A helical glutamine sits at the heart of this site on the Peptidase C51 domain-containing protein from Sphingomonadaceae, and the starting antibody Fv closes around it with both chains. Every structure and binding change described here is a computational prediction, not a laboratory observation.

Target sequence: MTTASLAWMTYALQLIGLREVPGPGNSAVIAGWLKGLKAWWFDDATPWCGVFVGHVLQKAGFALPKHWYRAKGWLDWGRACQPAYGAVCILDRDGGGHVFFVMKVSKNFVWGVGGNQGDKVCEAKFDRARVLGFRWPATLALPTALVLIADGGGALSRNEA

Starting design: VH: QVQLVQSGAEVKKPGASVKVSCKASGYTSTQSFSNWMRQAPGQGLEWMGWIYIRGGVTTYADKFQGRVTFTLDTSISTAYMELSRLRSDDTAVYYCARNVEGTPNIIFGYWGQGTLVTVSS VL: DVVMTQSPLSLPVTLGQPASISCRSSQSLLDSLGLTLLHWYLQKPGQSPQLLIYLADTRFSGVPDRFSGSGSGTDFTLKISRVEAEDVGVYYCMQAFELPFTFGQGTKLEIK

Predicted complex (target, then binder):
């Protein structure tokens, strides 16, 4: 696994613990700010996984796709790549999709950090059959693919947007 | 009750290395960073870097790159900071810190008690 | 690196009077999610730093309401409405906008 040489992965990991709903340590204020960012053309039901990925990549200096606030809007971003640390992964789901940054892969699963994974920014595990694609910044050399790890334990995420 | 308990004070000669431990108790999340700061006598705080507990991913401030190493022993819930090629201006109190669970990792709500490292010839 | 500049560096205050500490960053600390990535810490004599205010204006749990934070962009203020003896120590602002995280020089608050 490639360690923390990628600026955008460092930014993504910094935000782990950010929650949409109140939690310990006054996280309600942070949830309110996420809602405020959506005030013009979003409501509380709008998934924010694309907003999270867009925020991280913009902070790292990358251009965003036209519909960056939608998970499947990321299918047109950058270049296709093999599963790699820091790649943007797009998943299929009923009524939309999900988008996050890849950390690890196995034969059957992908792990990554994303927004709105259980109403927070966190690392979670997903069924690889749901993957629609992996994307990489257009301005960077294609990455080395991740070595597959064992299909280890841990609950699959079913609660994301 | 969360506690971050650091190892005791150390006296070192220039050119030596020091390894400071930070044991976390009562902290359940692994998706957290152990941060490291230092404070020279009579001076302000300086962030040295961090290590992601779950995966061991590290980031070092450029000033310390090449001299500092963060490691983990997850079996005893302990993070370590090792600083090599010590100089007299490395004399400082060294702190570990973490977020309060449920808050973002960039908000340091828990701090260790500090470890004084004195470098003298 | 983002430079954080505090003023004053030394702040003698009469008990019961207000105090105000300024912090200025060399670049905006407002991110695209609307978060202002600026935190305030207090280090009481002989103690580790403790969190007071995070994200510019949010009091951490257990912090008295006489403490308030304000500001956006590059200019930030910590206010104490009525200084108490337990408020003595060094106050630091810290930016968490980009790595490396950086602190202001500190403001030493003392009772006259």
């Amino acid at each position: 696994m490639t360690t923390a040489s990628l600026a955008w992965m460092t930014y993504a990991l910094q935000l782990i613990g950010l929650r949409e709903v109140p939690g310990p340590g006054n996280s309600a204020v942070i949830a309110g700010w996420l809602k405020g960012l959506k005030a013009w053309w979003f409501d509380d039901a709008t998934p924010w996984c694309g907003v999270f990925v867009g925020h991280v990549l913009q902070k790292a200096g990358f251009a965003l796709p036209k519909h960056w606030y939608r998970a499947k809007g990321w299918l047109d971003w950058g270049r296709a790549c093999q599963p790699a640390y820091g790649a943007v992964c797009i998943l299929d789901r009923d009524g939309g999709g999900h988008v996050f940054f890849v950390m690890k892969v196995s034969k059957n699963f992908v792990w990554g950090v994303g927004g709105n994974q259980g109403d927070k920014v966190c690392e979670a595990k997903f069924d690889r059959a749901r993957v629609l694609g992996f994307r990489w910044p257009a301005t960077l050399a294609l990455p080395t693919a991740l070595v597959l790890i064992a299909d280890g334990g841990g609950a699959l995420s079913r609660n994301e947007a | 009750q969360v506690q971050l308990v650091q190892s005791g004070a150390e006296v070192k000669k220039p050119g030596a290395s020091v390894k400071v431990s930070c044991k976390a108790s009562g902290y359940t999340s692994t998706q957290s960073f152990s941060n490291w700061m230092r404070q020279a006598p009579g001076q302000g705080l300086e962030w040295m870097g961090w290590i992601y507990i779950r995966g061991g991913v590290t980031t070092y401030a450029d000033k310390f790159q090449g001299r500092v190493t963060f490691t983990l022993d997850t079996s005893i819930s302990t993070a370590y900071m090792e600083l090599s090629r010590l100089r007299s201006d490395d004399t400082a109190v060294y702190y570990c810190a973490r977020n309060v669970e449920g808050t973002p990792n960039i908000i340091f709500g828990y701090w260790g008690q500090g470890t004084l490292v004195t470098v003298s010839s | 690196d983002v430079v954080m500049t505090q003023s004053p560096l030394s702040l003698p205050v009469t008990l019961g009077q207000p105090a105000s500490i300024s912090c200025r960053s060399s670049q905006s600390l407002l991110d695209s999610l609307g978060l202002t990535l600026l935190h305030w810490y207090l280090q009481k004599p002989g103690q580790s730093p403790q969190l007071l205010i995070y994200l510019a204006d949010t009091r951490f749990s257990g912090v008295p309401d006489r403490f308030s934070g304000s500001g956006s962009g590059t200019d930030f203020t910590l206010k104490i409405s009525r200084v108490e003896a337990e408020d003595v120590g060094v106050y630091y602002c810290m930016q968490a906008f980009e790595l490396p995280f950086t602190f202001g020089q500190g403001t030493k608050l003392e009772i006259k």

H: and L: mark the antibody's heavy and light chains, each numbered sequentially, and residues without a prefix belong to the target. The central glutamine, Gln14, lies against H:Trp50, H:Ile106 and L:Phe101. To one side, the heavy chain covers Leu13 and Ile16 and reaches Glu123. To the other, the light chain meets His55 and Lys59.

## Variant 1

In H:p.Gly102Leu + L:p.Arg59Phe, the original CDR-H3 glycine grazes Gly17 and Arg19, while the CDR-L2 arginine has no lasting target contact. The result is a predicted loss, so the starting design stays. The model cannot place this variant reliably. Leucine may crowd the loop or restrict a bend that glycine allows, though either change could be responsible.

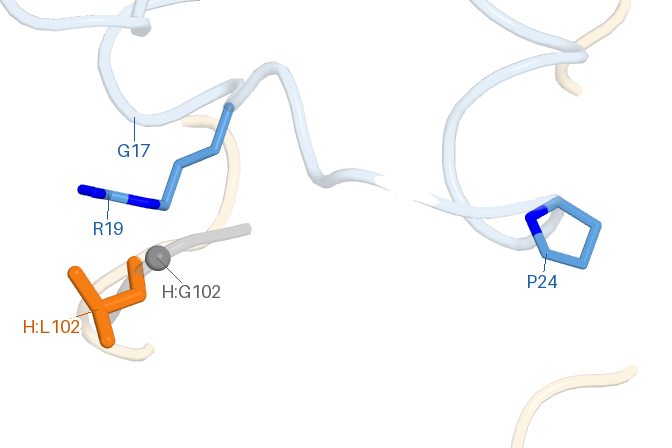
H:p.Gly102Leu, with the old side chain gray, the new one orange, and target residues Gly17, Arg19 and Pro24 blue. The close-ups each come from a single predicted structure, whose polar contacts are dashed; the description keeps to bonds found in a majority of the models.

## Variant 2

L:p.Leu33Gln + L:p.Leu55Ile replaces a CDR-L1 leucine resting on His55 and a CDR-L2 leucine without a steady partner. The pair is expected to hurt greatly and is dropped. No dependable binding arrangement emerges. Polar glutamine probably covers the histidine ring less well than leucine.

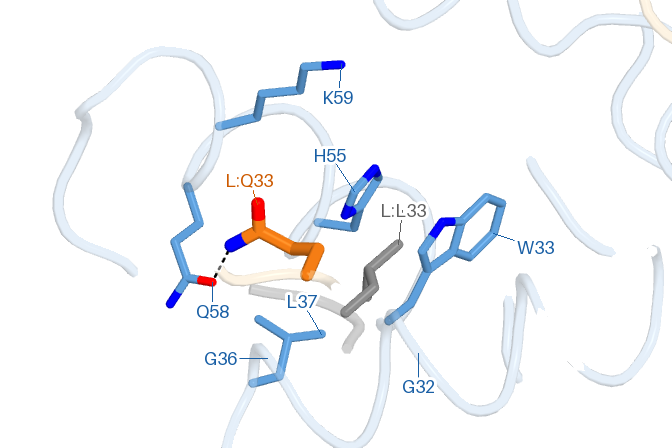
L:p.Leu33Gln near Trp33, His55 and Lys59.

## Variant 3

Before H:p.Val57Trp + L:p.Asp31Leu, the CDR-H2 valine brushes Thr3 and Tyr85, and the CDR-L1 aspartate lies against His55. By the model, this variant is far less likely to bind than the start. Its placement is uncertain. Tryptophan may be too bulky, or the histidine may prefer an acidic neighbour.

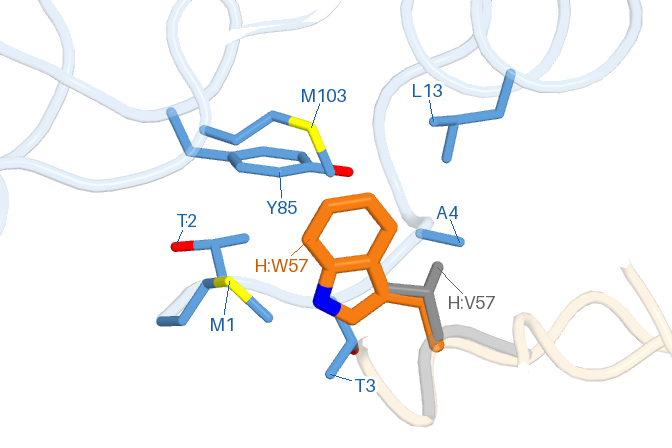
H:p.Val57Trp laid onto the earlier design's pose, near Thr3, Leu13 and Tyr85.

## Variant 4

H:p.Ile106Thr + L:p.Leu33Phe alters the CDR-H3 isoleucine on Gln14 and the leucine on His55. A large predicted loss follows, and neither change is kept. The model offers no trustworthy complex. Threonine is smaller and more polar than isoleucine and could loosen the enclosure around Gln14, but this pair does not separate the two effects.

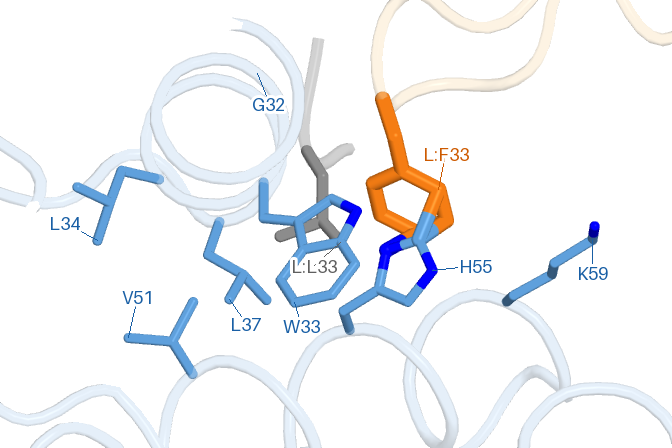
L:p.Leu33Phe among Trp33, Val51 and His55.

## Variant 5

With L:p.Ser32Thr + L:p.Leu99Val, the residues replaced are a CDR-L1 serine hydrogen-bonded to His55 and a CDR-L3 leucine against Thr10. Predicted binding is about the same, and the start remains the best design so far. Threonine retains a hydroxyl and the hydrogen bond. The shorter valine only skims Thr10 and Gln14, suggesting that close packing is dispensable at this position.

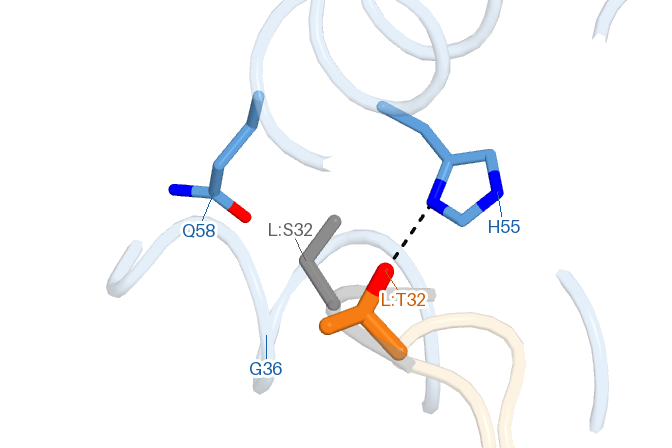
L:p.Ser32Thr beside Gly36, His55 and Gln58.

## Variant 6

H:p.Pro104Phe + L:p.Gly34Glu exchanges a CDR-H3 proline lying over Gly17 and Leu18 and a CDR-L1 glycine with no stable contact. Together they are expected to hurt badly and are discarded. The new contacts cannot be assigned. Proline restricts the backbone and glycine permits unusual turns, so either replacement might reshape a binding loop.

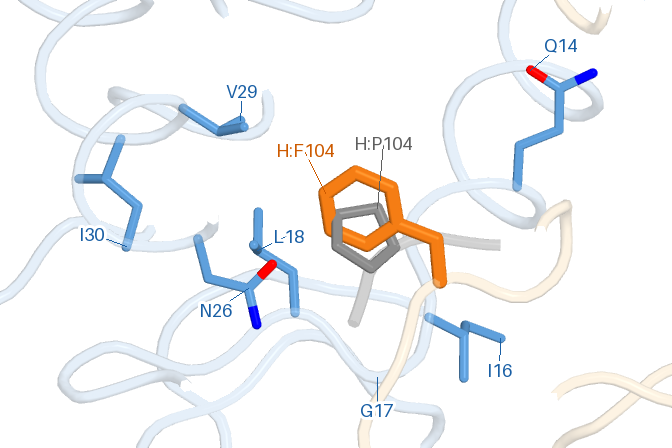
H:p.Pro104Phe near Gly17, Leu18 and Val29.

## Variant 7

H:p.Arg54Asp + L:p.Asp31Gln changes the CDR-H2 arginine that forms a salt bridge with Glu123, along with the aspartate beside His55. The predicted loss is large, so the start stands. Although no reliable structure results, the charge reversal is a plausible cause, since an acid facing Glu123 would turn attraction into repulsion. Losing the light-chain aspartate may also matter.

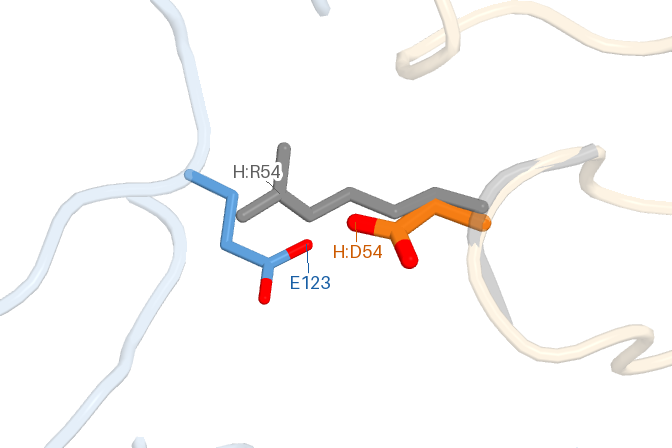
H:p.Arg54Asp laid onto the earlier design's pose, with Glu123.

## Variant 8

In H:p.Gln31Asn + L:p.Phe97Trp, the outgoing CDR-H1 glutamine touches Cys122 and Glu123 and hydrogen-bonds to the latter's backbone. The CDR-L3 phenylalanine bonds to Lys59 through its own backbone. The variant is much less likely to bind, by the model, and is set aside. Its binding geometry is unresolved. Asparagine keeps the amide but may fall short of Glu123, while tryptophan could displace its loop.

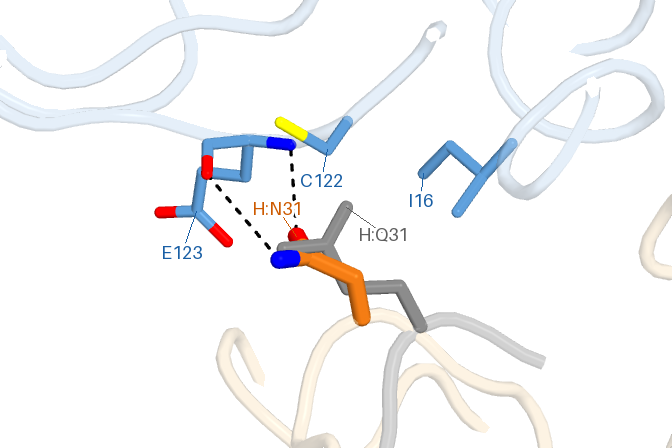
H:p.Gln31Asn with Ile16, Cys122 and Glu123.

## Variant 9

L:p.Leu33Trp + L:p.Ser61Gln enlarges both the leucine on His55 and a CDR-L2 serine with no regular target partner. This brings a large predicted loss against the start. The model settles on no clear complex. The broad indole ring may be hard to accommodate beside His55.

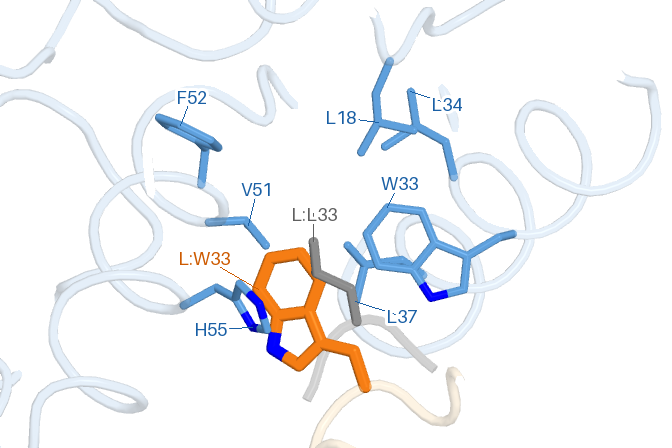
L:p.Leu33Trp among Trp33, Phe52 and His55.

## Variant 10

H:p.Ser29Asp + H:p.Asn99Lys puts charges into CDR-H1 and CDR-H3, at positions that do not steadily touch the target. The pair is expected to help and becomes the best design so far. The aspartate still makes no lasting contact, but the lysine hydrogen-bonds to the backbone of Ile16. Its longer reach may explain the gain, though its effect is not isolated.

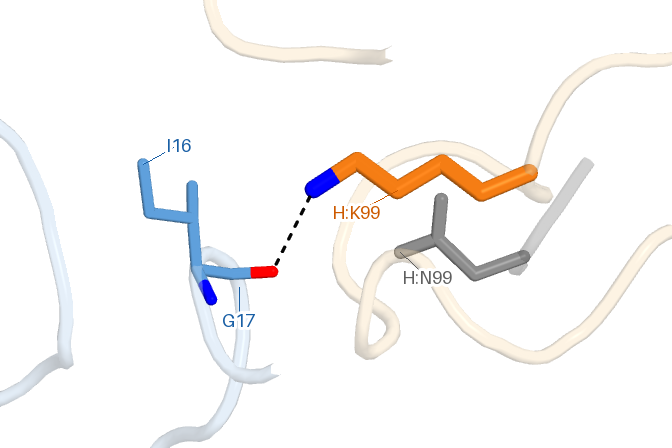
H:p.Asn99Lys beside Ile16 and Gly17.

## Variant 11

H:p.Ile106Leu + L:p.Leu33Phe revisits the isoleucine on Gln14 and the light-chain leucine, which now meets Leu15 and His55. Predicted binding is essentially unchanged, so variant 10 stays. H:Leu106 keeps the Gln14 contact, and L:Phe33 adds Trp33 to its neighbours. Phenylalanine can evidently fit, which points toward threonine as the problem in variant 4, although the backgrounds differ.

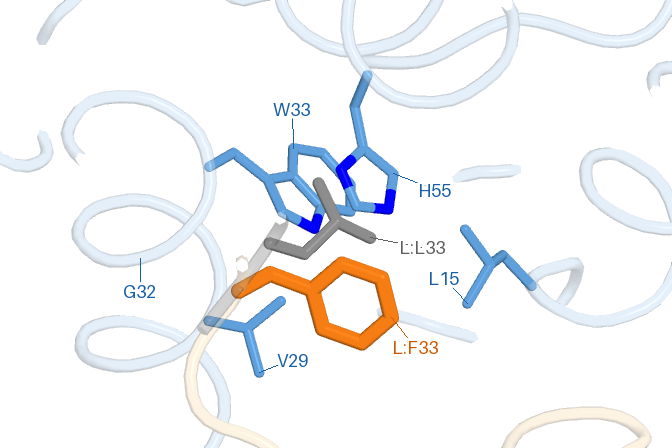
L:p.Leu33Phe with Leu15, Trp33 and His55.

## Variant 12

H:p.Gly55Ala + H:p.Val100Ser replaces a CDR-H2 glycine that grazes Thr3 and a CDR-H3 valine with no settled contact. The predicted gain is large, and both changes are carried forward. Alanine only brushes Met103, and serine finds no steady partner. Elsewhere, H:Phe33 gains contact with Gln14, while H:Gln31 leaves Ile16, H:Lys99 loses its hydrogen bond and L:Leu99 leaves Thr10. These contacts do not explain the gain, which may reflect loop shape.

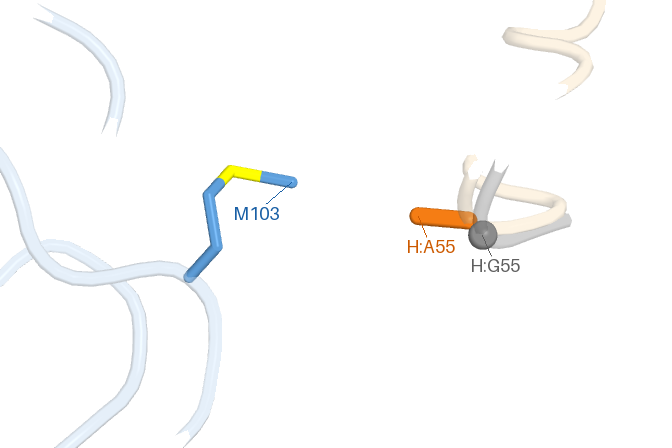
H:p.Gly55Ala near Met103.

## Variant 13

H:p.Gln31Tyr + L:p.Leu33Phe puts aromatic rings in place of the glutamine bonded to Glu123 and the leucine now against Trp33 and His55. Compared with variant 12, it is expected to hurt severely. No convincing placement is found. Since variant 11 tolerates the phenylalanine, the likelier cause is tyrosine failing to reproduce glutamine's bond to the target backbone.

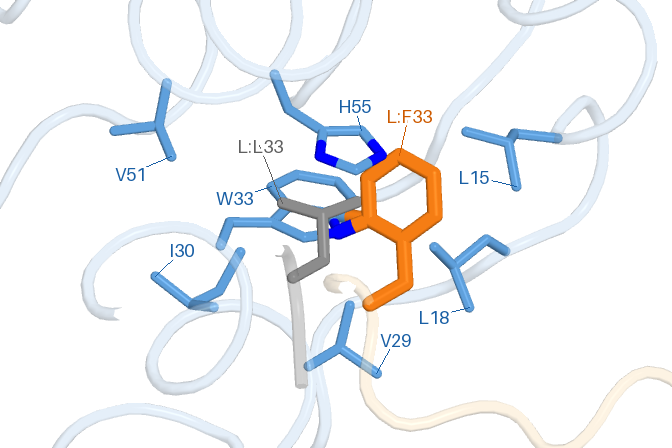
L:p.Leu33Phe near Leu15, Leu18, Trp33 and His55.

## Variant 14

H:p.Ile107Asp + L:p.Phe97Tyr changes a CDR-H3 isoleucine with no consistent target contact and the phenylalanine whose backbone bonds to Lys59. By the model, it is far less likely to bind than variant 12. Tyrosine merely grazes Lys59, and aspartate gains no partner. H:Asn105 loses its backbone bond to Ile16, and H:Phe33 and L:Phe101 leave Gln14, although H:Gln31 regains Ile16 and L:Leu99 regains Thr10. The new charge may disturb CDR-H3 and the centre of the interface, but tyrosine could contribute.

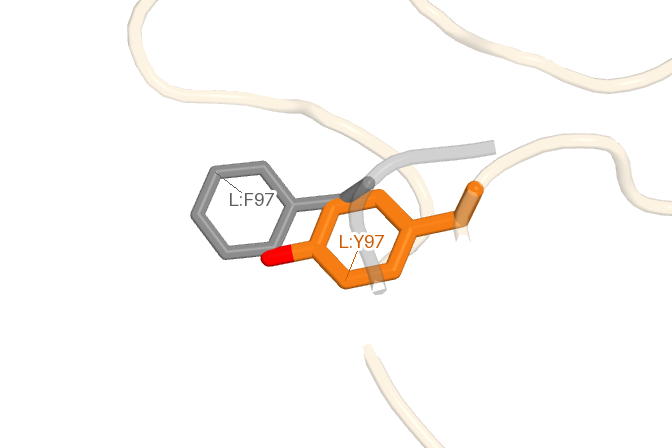
L:p.Phe97Tyr, with no target residue near enough to draw.

## Variant 15

In H:p.Val57Lys + L:p.Leu33Phe, the departing valine now rests on Leu13, and the leucine on Trp33 and His55. There is no clear predicted gain or loss, so variant 12 is retained. Lysine lies against Tyr85, while phenylalanine meets Leu15, Leu18, Trp33, Val51, Phe52 and His55. This wider hydrophobic contact either adds little or is offset by the lysine.

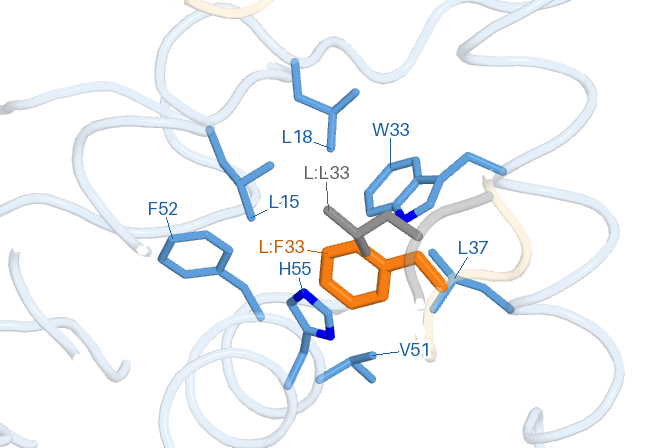
L:p.Leu33Phe among Leu15, Leu18, Trp33, Val51, Phe52 and His55.

## Variant 16

H:p.Phe33Leu + H:p.Ser100Pro replaces the CDR-H1 phenylalanine on Leu13 and Gln14 and the CDR-H3 serine, which lacks a steady partner. The variant is more likely to bind than variant 12, by the model, and both changes are kept. Leucine retains only Gln14, and proline makes no lasting contact. The contacts alone do not account for the result. Proline may stiffen the loop in a useful shape, or leucine may fit more comfortably.

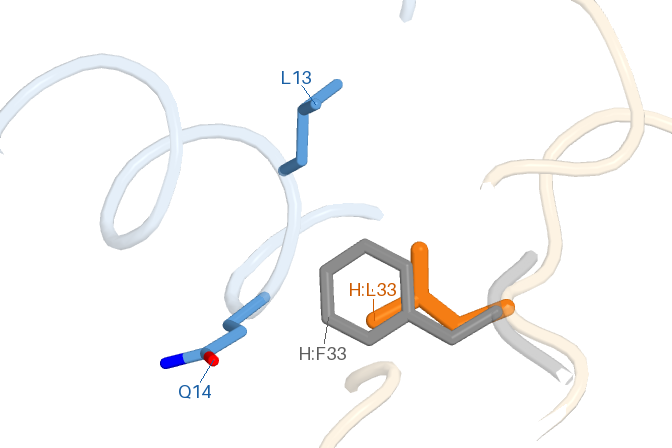
H:p.Phe33Leu beside Leu13 and Gln14.

## The final design

Variant 16 is the best overall, with a large predicted gain over the start and a confidently modelled interface. It carries H:p.Ser29Asp + H:p.Phe33Leu + H:p.Gly55Ala + H:p.Asn99Lys + H:p.Val100Pro, and its light chain is unchanged.

Final sequence: VH: QVQLVQSGAEVKKPGASVKVSCKASGYTDTQSLSNWMRQAPGQGLEWMGWIYIRAGVTTYADKFQGRVTFTLDTSISTAYMELSRLRSDDTAVYYCARKPEGTPNIIFGYWGQGTLVTVSS VL: DVVMTQSPLSLPVTLGQPASISCRSSQSLLDSLGLTLLHWYLQKPGQSPQLLIYLADTRFSGVPDRFSGSGSGTDFTLKISRVEAEDVGVYYCMQAFELPFTFGQGTKLEIK

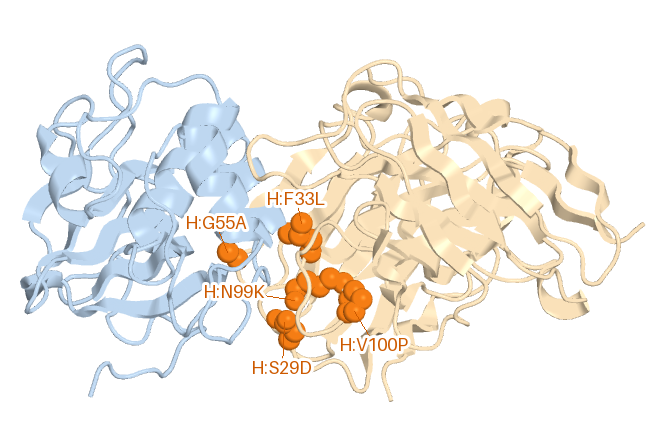
The whole final complex, with the target pale blue, the binder pale orange, and side chains that differ from the start as orange spheres.

## What this target wants

The predictions favor aromatic and aliphatic side chains around Gln14, supplied by H:Leu33, H:Trp50, H:Ile106 and L:Phe101, with the tryptophan also hydrogen-bonding to it. H:Asn105 bonds to the backbone of Leu13, Gln14 and Ile16, while H:Pro104 covers Leu18. At Glu123, the favored partners are a long amide at H:Gln31, a positive charge at H:Arg54 and the hydrogen-bonding H:Tyr52, which also covers Leu13, Ile16 and Met103.

Around His55, the predictions favor keeping L:Asp31, a small hydroxyl side chain at L:Ser32 and a moderate hydrophobe at L:Leu33, where phenylalanine is sometimes tolerated but shows no advantage. L:Phe97 holds Lys59 through its backbone.

Because the changes come in pairs, individual cautions are inferences. The predictions argue against shortening or enlarging H:Gln31, reversing the charge of H:Arg54, making H:Ile106 or H:Ile107 polar, adding bulk at H:Gly102, H:Pro104 or L:Phe97, and replacing L:Leu33 with glutamine or tryptophan. The predicted gains come from keeping the polar anchors and adjusting the heavy-chain loops around them, mostly at positions with little direct target contact.